# Nanobody mutations against the archaeal protein Aboo_0645

The target, UPF0147 protein Aboo_0645: MSDKDKLYQEIVSMMEELSEDTSLPRNIRKGISNAKDILTKKEQALDVRIASAIFALDEIANDPNIPVHGRTMVYMIMGKLETLSKELSS

The starting nanobody: QWQLVESGGGLVQAGGSLRLSCTASGFTGTINVMGWYRQTAGNEREWVAFISSRGGAIYADSVKGRFTISRDNAKNTVYLQMNSLKPEDTAVYYCAARIRDIYGSRKYWGQGTPVTVSS

Here is the predicted structure of the unmutated complex.
């Protein structure tokens, strides 16, 4: 399994776990689930999936009601998506 | 200063079509992704379609096959062709863009353009 495939699977797993974390408000969990749905639309180009997922996650991170641990996890996911995006351009 | 200017909204009968446009103006930057969200009364905004700088497009399941997003990079403009419209497509449609420059990435939103689809 390639390093890109491993990173992709890690990102999806993190989003799945966070979308089910009941310590987060319902709207935050729904937002993360929507971002995961964007990323996993396998019939679309990966670059637009990544860019759009990052856009959606940034909306979540800026919600004033997001708990600190949730915001930290969202930023971590965004960072991993940026890394994955850079690997596409090489 | 940067702004997103939407146009093309209005009232249309079910089964009809509308074409939305959104132009990024103020200065020329590298637009990473542009697209559309929509918001119905009493609900959160939901994403509709995005297009990347490389031309790849992605659609929400609810609009796939009916809506087509396209872009004109020379004009920094994105178009949303909405066909076979349904009453559930009634919403305020917001243009959205993520723009990358030497200071990083920033998100921009339009003011919204209302679309009403009557039965």

The site is mostly helical. Target V48, A51, I54 and F55 form a hydrophobic surface, flanked by acidic D47, D58, E59 and E82 and by a loop carrying K41 and E43. The binder meets it with both CDR loops and framework, placing Y37, F50, A96, R98, K107 and W109 around target F55.

Numbering runs sequentially along each chain, without an antibody scheme. All structures and outcomes here are computed, and none is measured. Each variant is built on and compared with the running best, initially the starting nanobody.

## 1. V33W+A96Q

V33W+A96Q is predicted to be deleterious. Binder V33 in CDR1 rests against target A51, and binder A96 in CDR3 against target F55. With both enlarged, the complex cannot be modelled reliably. Crowding is a plausible cause, but either mutation could be responsible.

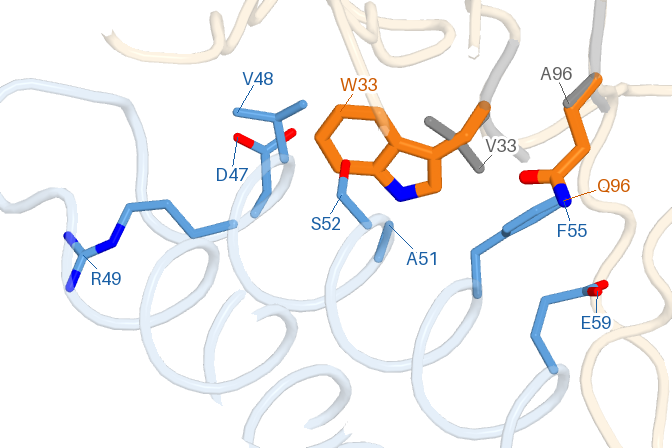
V33W+A96Q laid onto the earlier pose near target A51 and F55, with old side chains gray, new ones orange and target residues blue. Only one of the repeated predictions is pictured each time, with dashes for its possible hydrogen bonds; only those that persist from model to model count as bonds in the text.

## 2. R54K+K107Y

R54K+K107Y is expected to reduce affinity. R54 in CDR2 only grazes target D47, whereas K107 in CDR3 lies against target F55 and forms salt bridges with D58 and E59. The variant has no dependable pose. Tyrosine's bulk or lack of charge may matter, though the pair does not isolate it.

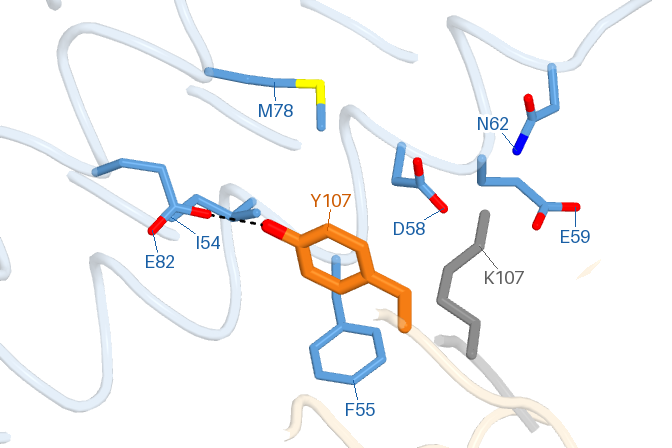
K107Y beside target F55, D58 and E59.

## 3. S52M

The single mutation S52M is expected to hurt. This CDR2 serine hydrogen-bonds to target D47 and touches V48. Methionine removes the hydroxyl and needs more room, which may explain why no convincing complex emerges.

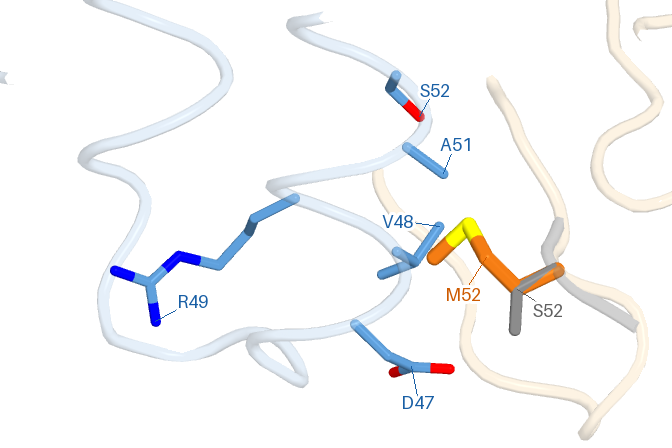
Binder S52M laid onto the earlier pose, near target D47 and V48.

## 4. R98W

Lower affinity is predicted for R98W. In CDR3, R98 lies along target I54 and F55 and pairs its charge with E82. Tryptophan offers hydrophobic surface but is rigid and uncharged, probably a poor match for this acidic border. Its placement is uncertain.

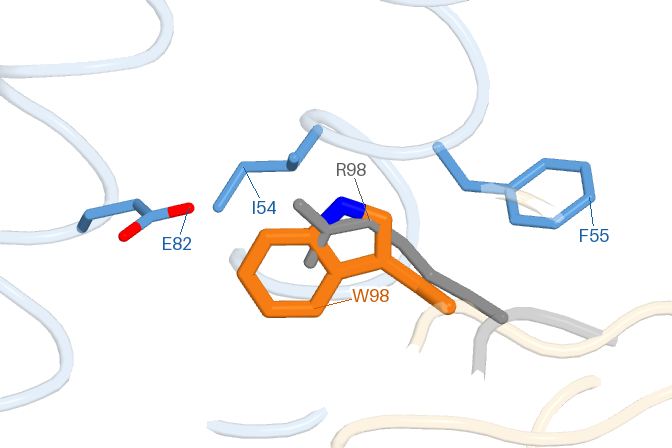
R98W with target I54, F55 and E82.

## 5. A57P+R98L

A57P+R98L is predicted to be deleterious. Leucine cannot reproduce the salt bridge to target E82, while proline constrains the CDR2 backbone where alanine skims target Q44 and V48. Either could contribute, and there is no reliable pose to inspect.

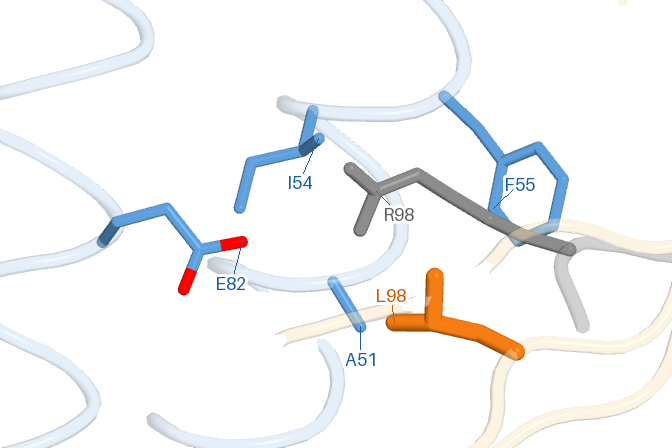
R98L near target I54, F55 and E82.

## 6. R98Y+R100H

Together, R98Y+R100H are expected to hurt. They remove two CDR3 arginines near target E82, the first salt-bridged to it and the second only just in reach. The binding mode becomes uncertain, perhaps because the loop loses positive charge.

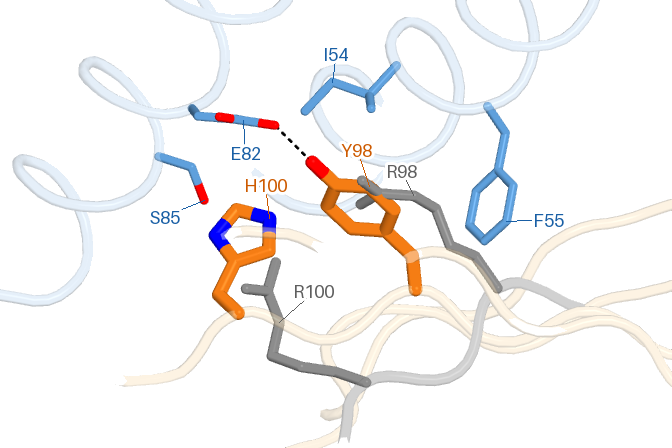
R98Y+R100H with target I54, F55, E82 and S85.

## 7. K107T

K107T is predicted to be neutral. Threonine still touches target F55 and hydrogen-bonds to D58, but lysine's salt bridges go, and binder W109 loses its packing with target F55 and its hydrogen bond to E59. Meanwhile binder V33 reaches target F55, and binder R98 gains a salt bridge to target D58. These changes appear to cancel, and the start remains the running best.

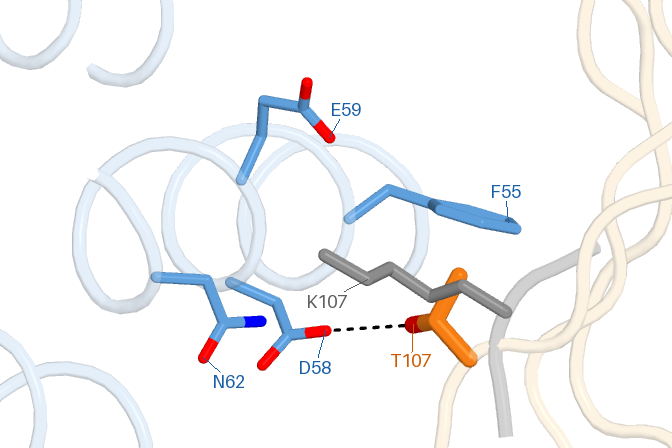
K107T beside target F55, D58 and E59.

## 8. G56N

G56N is expected to enhance affinity greatly. Glycine at this CDR2 position hardly reaches target V48. Asparagine fits against target A45, D47 and V48 and hydrogen-bonds to D47, so it likely fills unused space while giving the carboxylate a partner. Elsewhere, binder R98 gains a salt bridge to target D58, and binder I58 loses contact with target I38. G56N joins the running best.

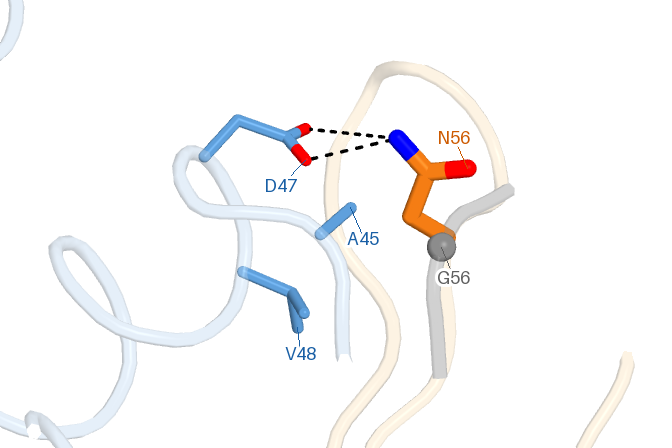
G56N with target A45, D47 and V48.

## 9. A57T+S105A

A57T+S105A is predicted to be beneficial, and both mutations are carried forward. Binder residue 57 remains at the fringe of target Q44 and V48, and residue 105 in CDR3 has no lasting target contact before or after. The contacts do not explain the gain, and neither mutation can take sole credit.

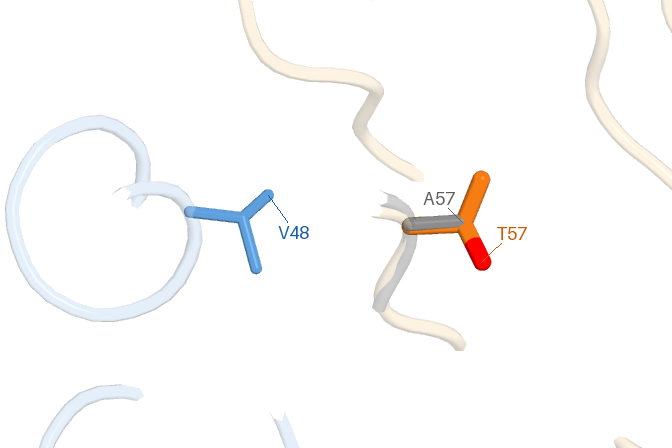
A57T near target V48.

## 10. F50M

Little change in affinity is expected from F50M. In CDR2, the phenylalanine ring meets target S52 and F55, while methionine keeps only the serine contact. A flexible hydrophobic chain seems an adequate substitute, but the running best retains F50.

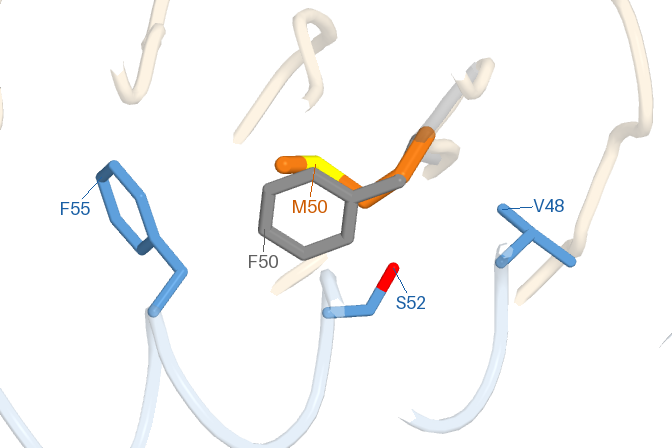
F50M with target V48, S52 and F55.

## 11. R98G

R98G is predicted to be strongly deleterious. Arginine's packing against target I54 and F55 and its salt bridges to D58 and E82 give way to a faint touch on F55. Binder K107 and W109 also stop packing against target E59, suggesting that the arginine helps seat its neighbours.

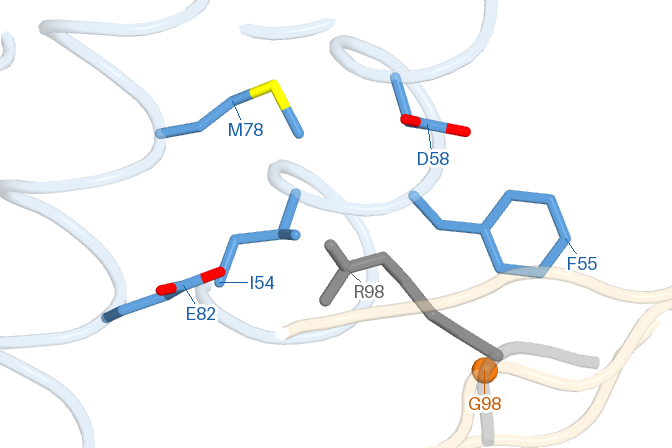
R98G with target I54, F55, D58 and E82.

## 12. K107N

K107N is expected to help, and it enters the running best. Lysine here lies against target F55, D58 and E59, with a salt bridge to E59. Asparagine stays against target F55 and hydrogen-bonds to its backbone and to E59. Binder R98 now also packs against target D58 but loses its salt bridge to E82. A compact amide may suit this spot better than a long, charged chain.

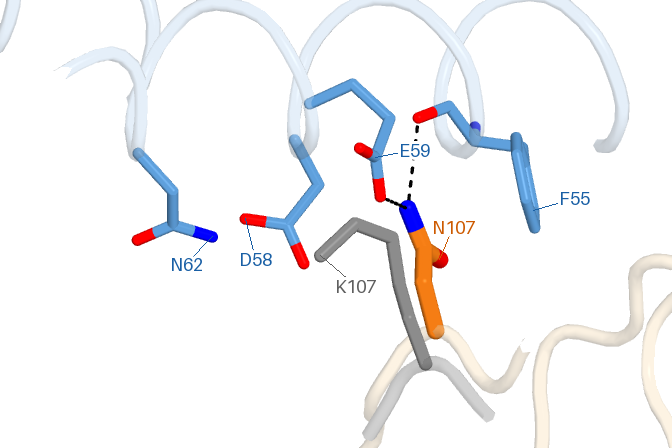
K107N beside target F55, D58 and E59.

## 13. R54K

Alone, R54K is predicted to be neutral and is not kept. Both side chains are positive, and both merely brush target D47. This points to K107Y as the likelier problem in variant 2, although the background has since changed.

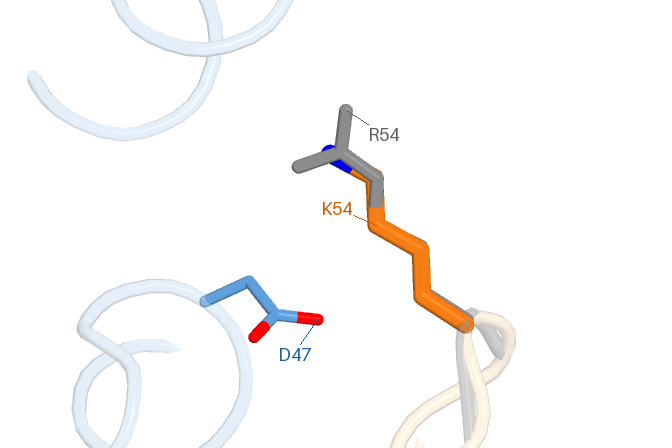
R54K near target D47.

## 14. Y108G

Y108G is expected neither to help nor to hurt. This CDR3 position makes only marginal contact with target F55 as either residue, so the ring apparently adds little to the interface. The running best keeps Y108.

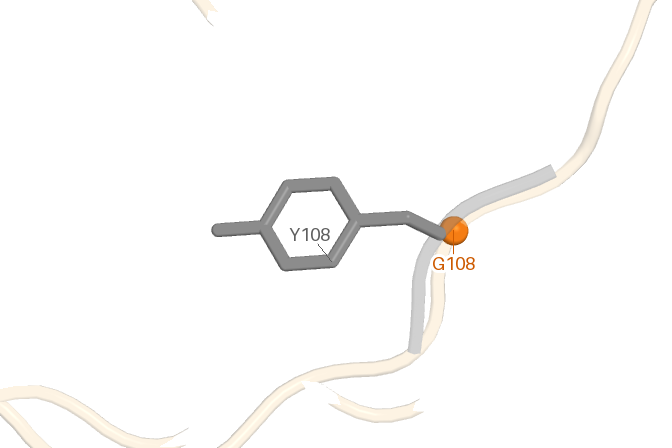
Y108G, with no target residue close enough to be drawn.

## 15. F50I

Reduced affinity is expected with F50I. Isoleucine keeps the contact with target S52 and loses F55, just as the neutral methionine does, so the contacts do not explain the difference. Branching close to the backbone may make isoleucine harder to accommodate.

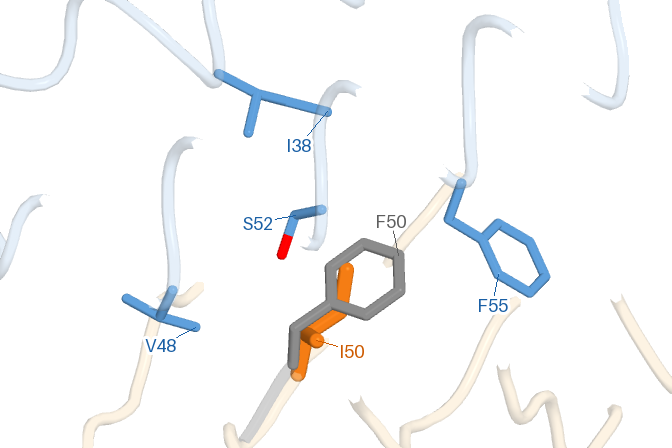
F50I with target I38, V48, S52 and F55.

## 16. N56L+R98I

N56L+R98I is expected to hurt severely. Leucine cannot make asparagine's hydrogen bond to target D47, and isoleucine cannot make arginine's salt bridge to target D58. No trustworthy pose results. Depriving both carboxylates of these partners is a likely cause, though each mutation's share is unknown.

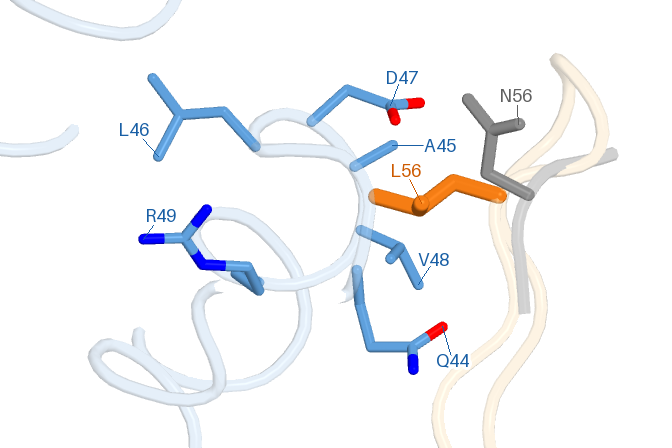
N56L laid onto the earlier pose, near target A45, D47 and V48.

## 17. T57S

The prediction for T57S is neutral. Serine keeps the hydroxyl, drops a methyl group and stays at the edge of target Q44 and V48. The methyl seems dispensable, but the running best is unchanged.

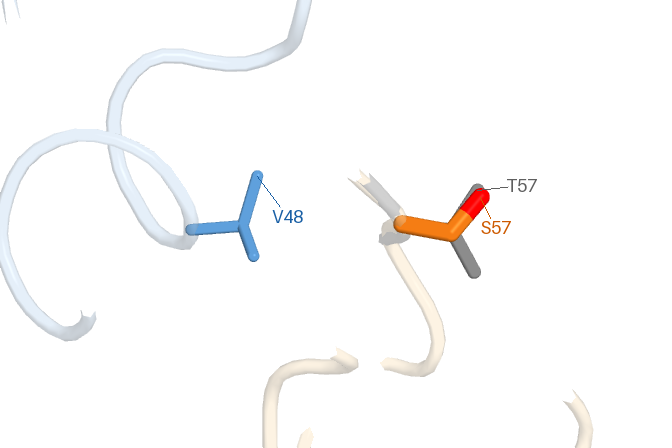
T57S near target V48.

## 18. T57M

T57M is expected to leave affinity about the same and is not adopted. Despite its length, methionine engages target Q44 and V48 no more than threonine does. The hydroxyl therefore seems dispensable too.

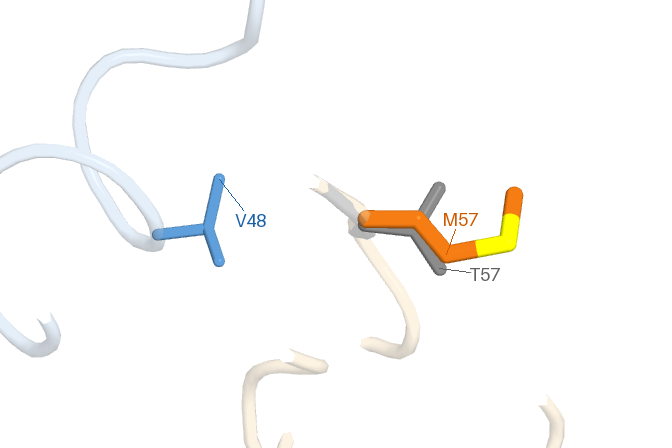
T57M near target V48.

## 19. N56F+T57I

N56F+T57I is predicted to be deleterious. Phenylalanine still covers target A45, D47 and V48 but loses the hydrogen bond to D47, while isoleucine remains peripheral. Given the tolerance of binder position 57, the lost bond is the likelier cause, although N56F is not tested alone.

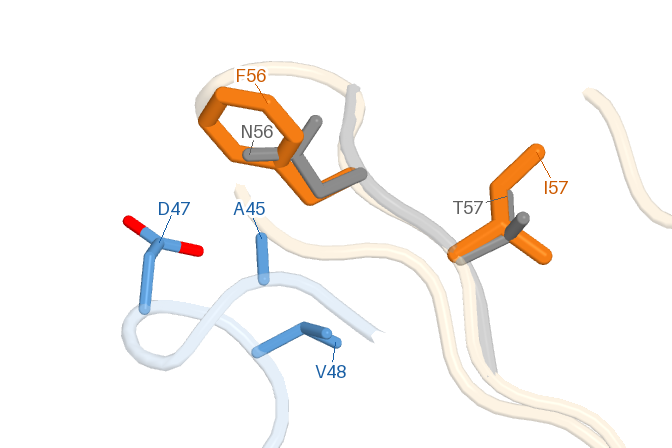
N56F+T57I with target A45, D47 and V48.

## The final design and what the target favors

The overall best is variant 12, which carries G56N+A57T+S105A+K107N relative to the start. Its interface is modelled with confidence, and it is predicted to bind far better than the starting nanobody.

Its sequence: QWQLVESGGGLVQAGGSLRLSCTASGFTGTINVMGWYRQTAGNEREWVAFISSRGNTIYADSVKGRFTISRDNAKNTVYLQMNSLKPEDTAVYYCAARIRDIYGARNYWGQGTPVTVSS

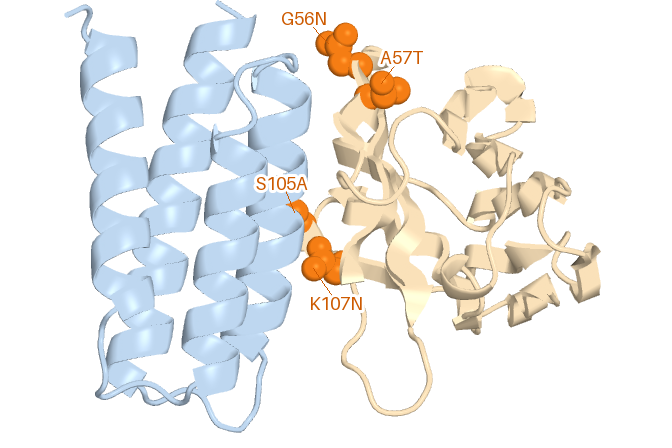
The whole final complex, with the target pale blue, the binder pale orange and side chains that differ from the start as orange spheres.

The predictions favor a binder that surrounds target F55 with nonpolar surface and gives the nearby acids polar partners. Binder Y37, F50, A96, R98, N107 and W109 enclose that ring. Binder W47 and I58 lie against target K41, and binder D61, K64 and R100 form salt bridges with target K41, E43 and E82 respectively, though none of these five is tested alone.

The clearest preferences are for asparagine at binder position 56, hydrogen-bonding to target D47; arginine at 98, combining packing with charge; and asparagine at 107, bonding to target E59 and the F55 backbone. Binder position 52 favors its small serine over methionine, and position 50 accepts phenylalanine or methionine. Peripheral binder positions 54, 57 and 108 tolerate the single mutations tried.

The predictions argue against replacing binder R98, since every variant that does so fares worse, and against isoleucine at 50. Paired mutations suggest, less firmly, avoiding hydrophobic residues at binder position 56, tyrosine at 107, and enlarging 33 and 96 together.